# Fitting a helical minibinder to a GreA/GreB N-terminal domain protein

This site asked a binder to cover nonpolar side chains while accommodating closely spaced charges of both signs. The target, a transcription elongation factor GreA/GreB N-terminal domain-containing protein from Acidobacteriota, offered a patch of alanine, leucine, tyrosine and proline beside a helix rich in glutamate, lysine and arginine.

Target sequence: MATHDKSRGMKSAYELALERLDAQGIERPHEERFSEETKRALAEARKLTESKLAELEILHRDRMQRLEDPAKRDEQDEFYRLEKERIVREGDAAVARLRDGG

Starting minibinder, 74 residues: SSRAERIEEETQKIVKAQLTKDLDEVEAELKKEPGAEAKLKYVKMIREWVDEQDLSADQLIELKHLLELQASAD

Predicted starting complex, target first:
């Protein structure tokens, strides 16, 4: 099951949306600059960023449920904010590198 | 596995909320722009899909990317 990374030939939600645009006569957005491998790498980088943000959210909620001291809660909120910004920044940088060096 | 399920559920919620906010913002901007009917159809199509389908986190992320392509205006 997990050994078929090449089986990603199934239509994605993005591809289905493009087909629905075609069916409605709406012009597709233009994406011709990237190879299919680069497009796949971009999608994977975006998914990784979103997964990291979700994990951070889960950890943050779990910690906040246990913290009662207002000062400790403030420290945890600041950590969450800074870590969220770091994850977004690193995700944007990864996408930028793929778009430039792809 | 329960950690993976929590991550998947939370990812879906986060991305859906972000996508909904982005749809609202892009639509509001486009309504101010004369001649933006085609772009508004894009936005409405994505919103309808999000509202009518129980989309996975992966699917929502891909639709968010589609919206970003449209909003960046060539």
């Amino acid at each position: 099951m997990a050994t078929h990374d090449k089986s990603r030939g199934m239509k994605s939600a993005y591809e289905l949306a493009l087909e629905r645009l075609d069916a409605q006569g709406i012009e597709r957005p233009h994406e011709e600059r990237f190879s299919e491998e680069t497009k796949r790498a971009l999608a994977e980088a975006r998914k990784l960023t979103e997964s990291k943000l979700a994990e951070l959210e889960i950890l943050h909620r779990d910690r906040m449920q246990r913290l009662e001291d207002p000062a400790k809660r403030d420290e945890q909120d600041e950590f969450y904010r800074l870590e969220k910004e770091r994850i977004v920044r690193e995700g944007d940088a990864a996408v930028a590198r793929l778009r430039d060096g792809g | 596995s329960s950690r993976a399920e929590r991550i998947e559920e939370e990812t879906q919620k986060i991305v859906k909320a972000q996508l909904t906010k982005d749809l609202d913002e892009v639509e509001a901007e486009l309504k101010k722009e004369p001649g933006a009917e085609a772009k508004l159809k894009y936005v409405k199509m994505i919103r309808e899909w999000v509202d009518e389908q129980d989309l996975s986190a992966d699917q929502l992320i891909e639709l968010k990317h589609l919206l970003e392509l449209q909003a960046s205006a060539d």

All structures were computer models, and their effects on binding were predicted rather than measured. Each step mutated the best design so far, called the incumbent, and was compared with it.

## Step 1: Arg3→His + Asp58→Trp

Predicted affinity decreased with Arg3→His + Asp58→Trp. Binder Arg3 and Asp58 had formed salt bridges with target Glu55 and Lys47, respectively. Losing those charges or adding bulk may have hurt, but the variant could not be placed reliably, and neither mutation was tested alone.

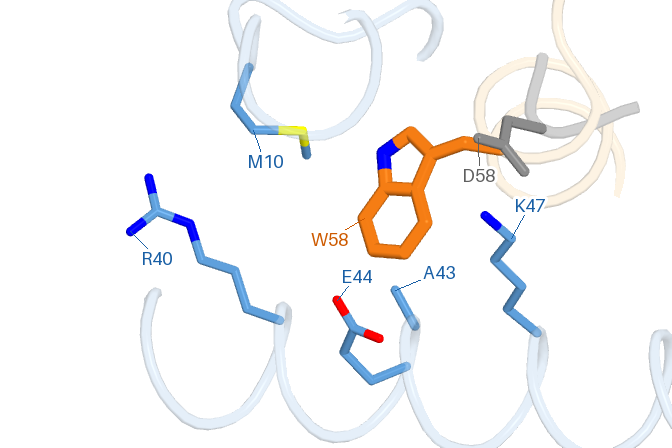
Asp58→Trp near target Glu44 and Lys47, with the old side chain gray, the new one orange and target residues blue. Only one of the repeated predictions is pictured each time, with dashes for its possible hydrogen bonds; only those that persist from model to model count as bonds in the text.

## Step 2: Ile61→Thr

Ile61→Thr was predicted to be harmful. The isoleucine, on binder helix 3, had rested against target Lys47 and Glu50. Threonine may have given up that packing without a compensating interaction, though no dependable bound model emerged.

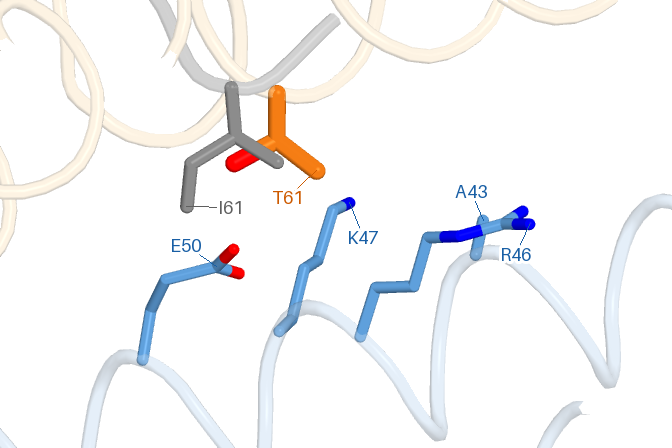
Ile61→Thr beside target Arg46, Lys47 and Glu50.

## Step 3: Arg6→Lys

Arg6→Lys left predicted binding essentially unchanged and, like every neutral mutation, was not kept. Both side chains on binder helix 1 carried a positive charge and only grazed target Ile58.

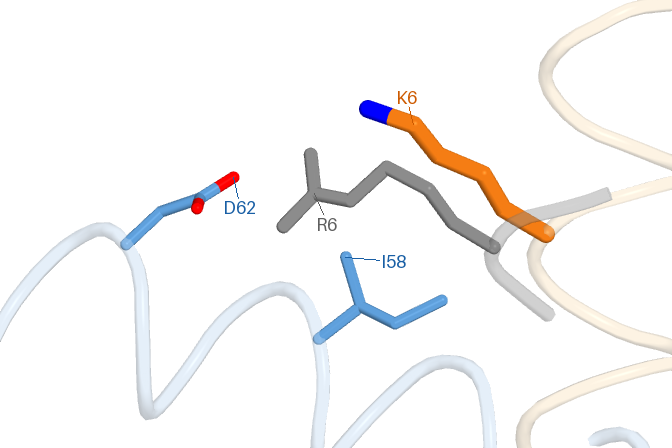
Arg6→Lys near target Ile58 and Asp62.

## Step 4: Ile14→Lys

Ile14→Lys, also on helix 1, was predicted to be harmless. Packing shifted from target Ala54 and Glu57 to Leu53 and Ala54, and the new charge lay near target Lys84. Elsewhere, binder Glu8 gained a salt bridge to target Lys47, while binder Glu62 lost a hydrogen bond to target Ala13. Such gains and losses may have cancelled.

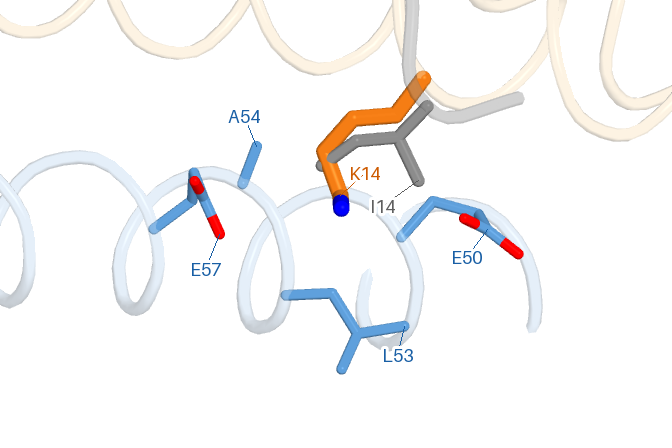
Ile14→Lys beside target Leu53, Ala54 and Glu57.

## Step 5: Tyr42→Phe + Trp49→Met

Predicted binding was stronger with Tyr42→Phe + Trp49→Met, and this helix 2 variant became the incumbent. Phenylalanine, lacking tyrosine's hydroxyl, kept contact with target Leu21 and Pro29 but lost Ile26. Methionine retained tryptophan's contacts with target Ala17 and Arg20, though not Leu16.

Binder Leu63 and Gln70 also reached target Ala13 and Pro29, respectively. Smaller side chains perhaps let the binder settle onto this largely nonpolar patch, but neither mutation could be credited alone.

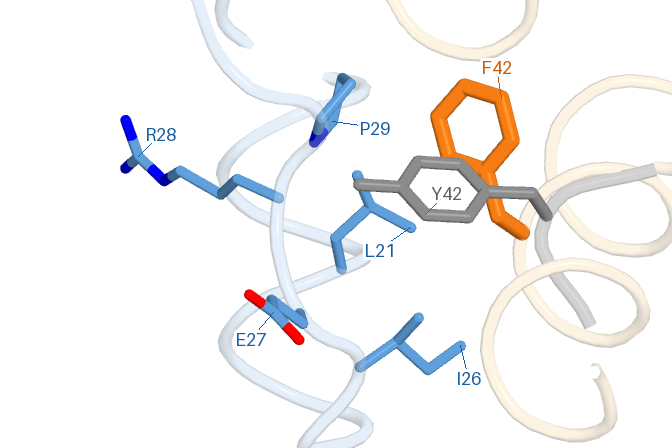
Tyr42→Phe near target Leu21, Ile26 and Pro29.

## Step 6: Glu52→Asp

Predicted affinity held steady with Glu52→Asp. Shortening this helix 2 side chain removed a salt bridge to target Arg20 and left no consistent contact, suggesting that the bridge contributed little.

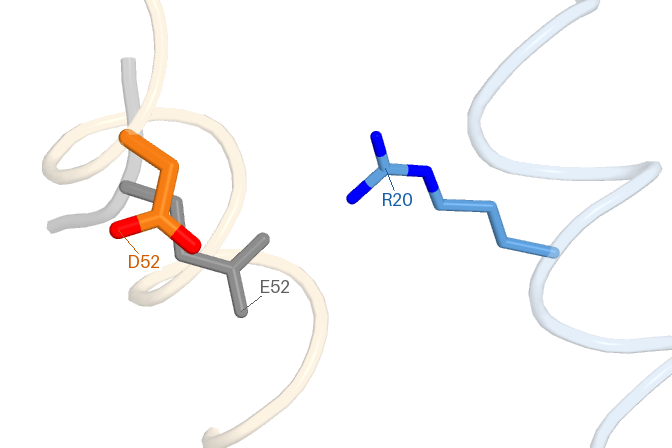
Glu52→Asp near target Arg20.

## Step 7: Met49→Leu

Met49→Leu weakened predicted binding. The binder's methionine had lain against target Ala17 and Arg20. Branched leucine may have lacked the reach of methionine or tryptophan, although the variant's placement was too uncertain to confirm this.

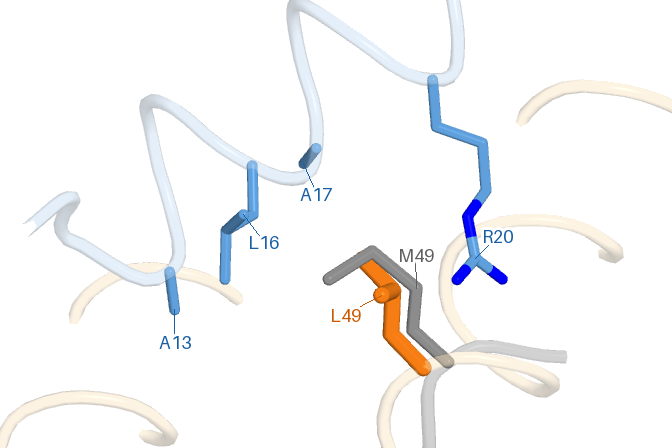
Met49→Leu beside target Leu16, Ala17 and Arg20.

## Step 8: Ile61→Asn

Ile61→Asn increased predicted affinity greatly and was carried forward. Where isoleucine had leaned on target Lys47 and Glu50, asparagine formed a hydrogen bond to Glu50. Binder Ile14 and Glu62 gained packing against target Leu53 and Tyr14, respectively, while binder Asp58 and His65 lost packing against target Lys47 and Arg46.

An amide plausibly suited this charged neighborhood better than a hydrocarbon. Since polar threonine had fared poorly, the position of the hydrogen-bond donor probably mattered too.

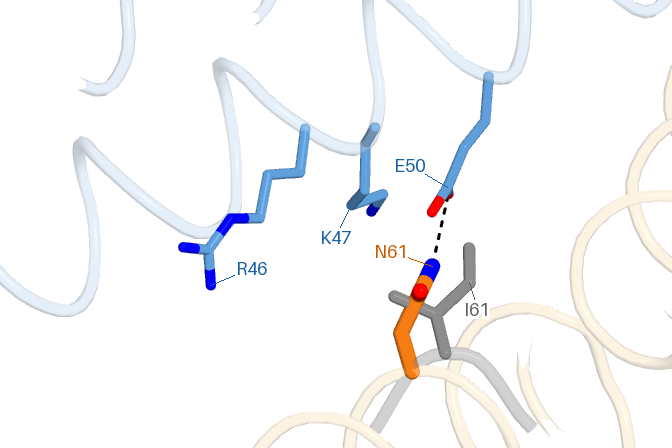
Ile61→Asn beside target Arg46, Lys47 and Glu50.

## Step 9: Met45→Leu + Gln59→Phe

Together, Met45→Leu + Gln59→Phe were predicted to be harmful. Binder Met45 had spanned target Ala17, Arg20 and Leu21 from helix 2, whereas leucine reached only Arg20. On helix 3, phenylalanine lost glutamine's contact with target Ala13. Either loss of coverage could have been responsible.

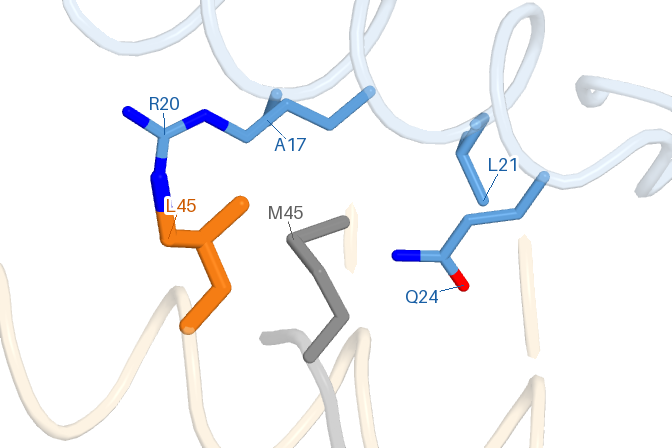
Met45→Leu near target Ala17, Arg20 and Leu21.

## Step 10: Glu52→Gln + Glu62→Gly

Glu52→Gln + Glu62→Gly decreased predicted affinity. Glutamine gave up the salt bridge to target Arg20. Binder Glu62 had nestled against target Ala13 and Tyr14 and hydrogen-bonded to their backbone, but glycine merely brushed Tyr14. Because the bridge had seemed dispensable in step 6, glycine was the likelier cause, perhaps also by loosening helix 3.

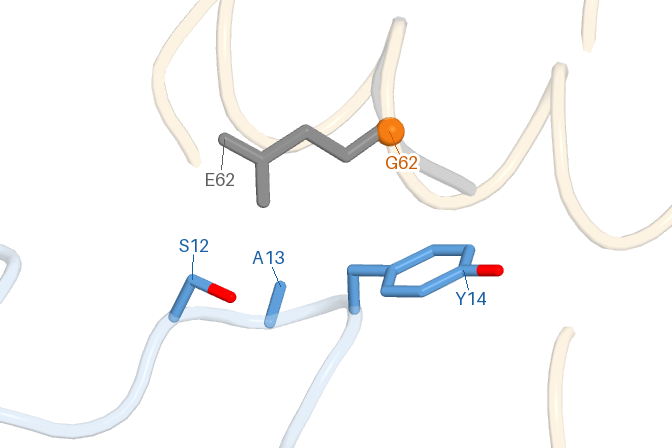
Glu62→Gly beside target Ser12, Ala13 and Tyr14.

## Step 11: Ile7→His

Predicted binding was much weaker with Ile7→His. The isoleucine on binder helix 1 had made a hydrophobic contact with target Ile58. A flat, polar ring probably fitted poorly there, but no trustworthy bound arrangement was available to explain so large a drop.

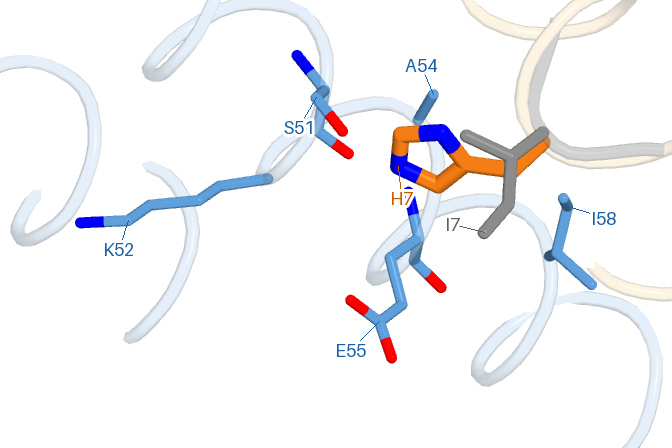
Ile7→His, laid onto the earlier design's pose, near target Ala54, Glu55 and Ile58.

## Step 12: His65→Asp

His65→Asp made little difference to predicted affinity. The helix 3 histidine had touched target Tyr14 and hydrogen-bonded to Glu32; aspartate instead formed a salt bridge with target Arg46. Binder Leu69 also exchanged target Tyr14 for His30 and Glu31. The trade appeared roughly even.

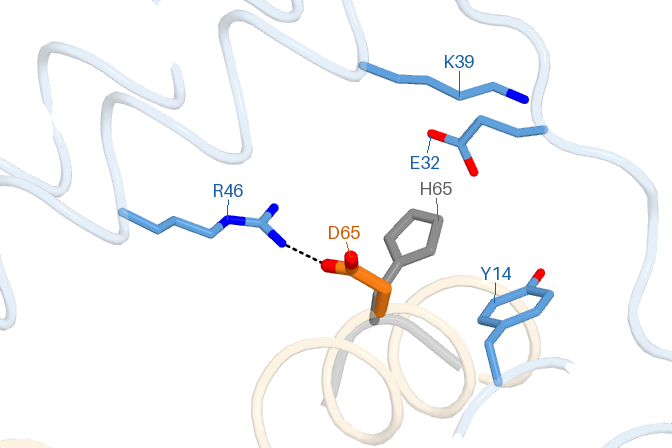
His65→Asp among target Tyr14, Glu32 and Arg46.

## Step 13: Leu66→Val + Leu69→Val

With Leu66→Val + Leu69→Val, predicted binding was weaker. Both helix 3 leucines had covered target Tyr14 and Pro29. Binder Val66 retained only Tyr14, Val69 just skimmed target His30 and Glu32, and binder His65 lost its Tyr14 contact. Valine was probably too short for this patch, and it also favors helices less than leucine.

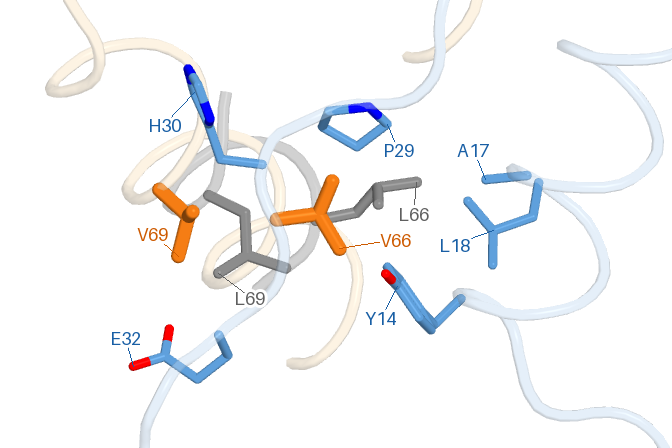
Leu66→Val + Leu69→Val near target Tyr14, Pro29, His30 and Glu32.

## Step 14: Thr11→Arg

Thr11→Arg was predicted to be helpful and joined the incumbent. From helix 1, threonine had scarcely reached target Glu50, Ser51 and Ala54. Arginine lay along target Lys47 and Glu50 and formed a salt bridge with the latter. These gains apparently outweighed repulsion from the lysine.

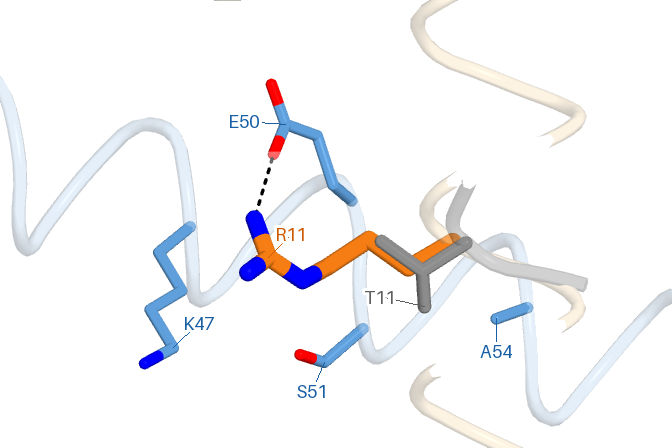
Thr11→Arg beside target Lys47, Glu50, Ser51 and Ala54.

## Step 15: Arg3→Tyr

Arg3→Tyr was predicted to be harmless. Near the start of helix 1, tyrosine replaced the salt bridge to target Glu55 with a hydrogen bond and packing against the same residue. A positive charge thus seemed optional here.

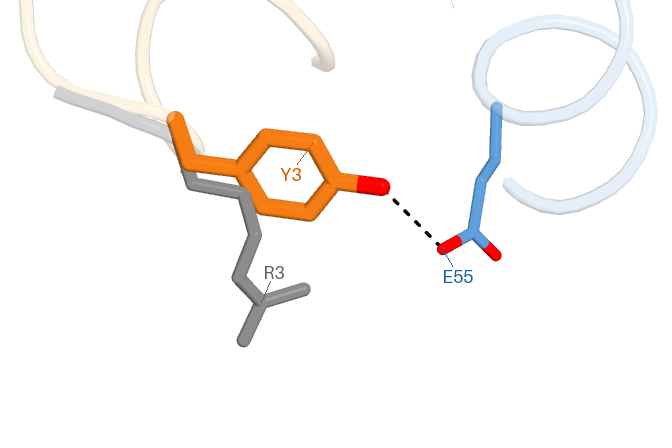
Arg3→Tyr near target Glu55.

## Step 16: Glu10→Pro

Predicted affinity decreased after Glu10→Pro. Proline still touched target Ala54 and Ile58 but lost the contact with Glu57 and the salt bridge to Arg61. Lacking a backbone amide hydrogen, it may also have disturbed binder helix 1.

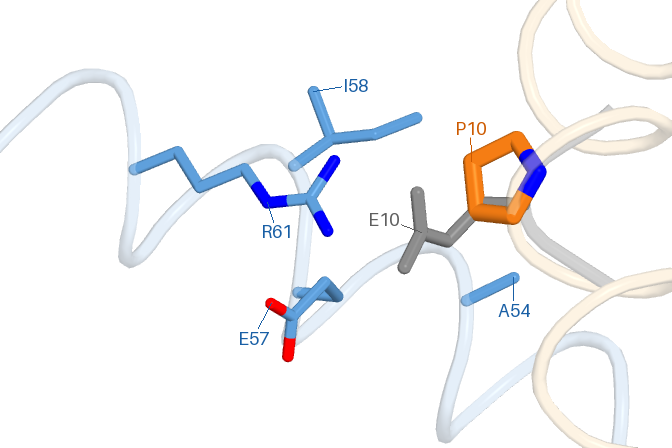
Glu10→Pro beside target Ala54, Glu57, Ile58 and Arg61.

## Step 17: Glu52→Trp

Glu52→Trp left predicted binding about the same. The large ring found no lasting partner, and the salt bridge to target Arg20 again seemed expendable, as ion pairs competing with water often are.

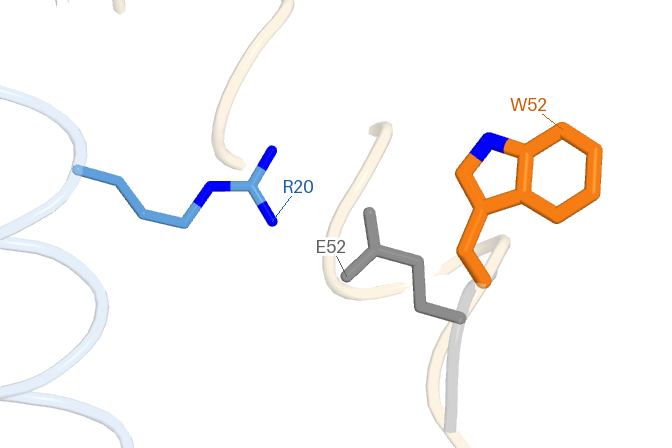
Glu52→Trp near target Arg20.

## Step 18: Glu10→Val

Glu10→Val had no clear effect on predicted affinity. Valine preserved packing against target Ala54, Glu57 and Ile58, shedding both the attraction to Arg61 and the likely repulsion from Glu57. Proline's penalty therefore probably reflected backbone strain or lost packing more than the missing salt bridge.

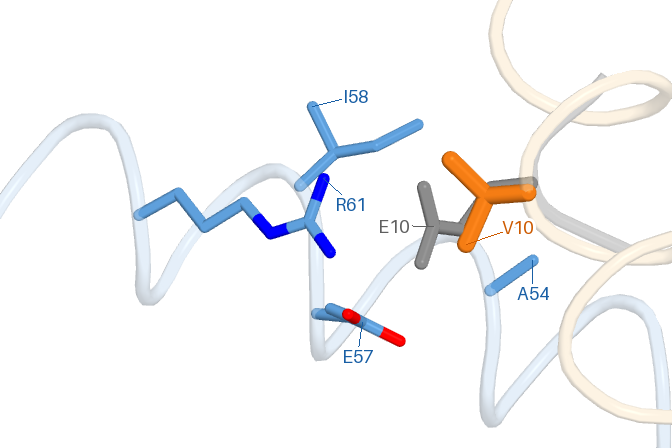
Glu10→Val beside target Ala54, Glu57, Ile58 and Arg61.

## Thr11→Arg + Tyr42→Phe + Trp49→Met + Ile61→Asn

The best design was the incumbent from step 14, whose four mutations made predicted binding far stronger than at the start.

Final sequence: SSRAERIEEERQKIVKAQLTKDLDEVEAELKKEPGAEAKLKFVKMIREMVDEQDLSADQLNELKHLLELQASAD

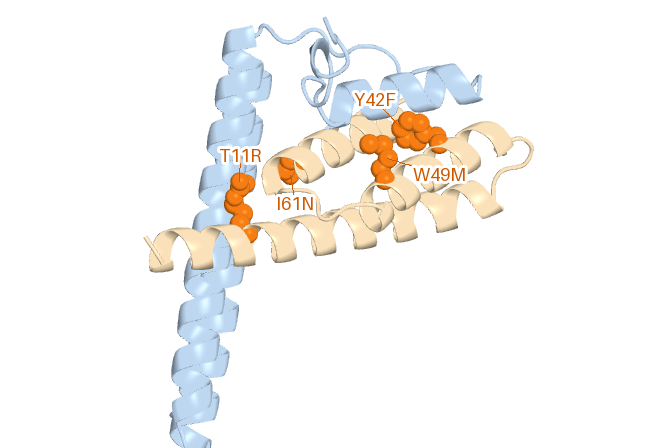
The final complex, with the target pale blue, the binder pale orange and side chains differing from the start as orange spheres.

## What the target favored in a binder

Along the target's charged helix, the predictions favored well-placed partners for Glu50: arginine at binder position 11 and asparagine at 61. Farther along, they preferred nonpolar isoleucine to histidine at binder position 7.

Over target Tyr14, Ala17, Leu21 and Pro29, they favored hydrophobic side chains with enough reach, supplied by binder Phe42, Met45, Met49, Leu66 and Leu69, with Glu62 accepting hydrogen bonds from the target backbone. Except at position 49, that evidence came from paired mutations.

Binder positions 3, 6, 10, 14, 52 and 65 each tolerated a substitution, often despite losing a salt bridge. The predictions argued against proline at 10, leucine at 49 and threonine at 61, and more tentatively against glycine at 62 or shorter side chains over the nonpolar patch.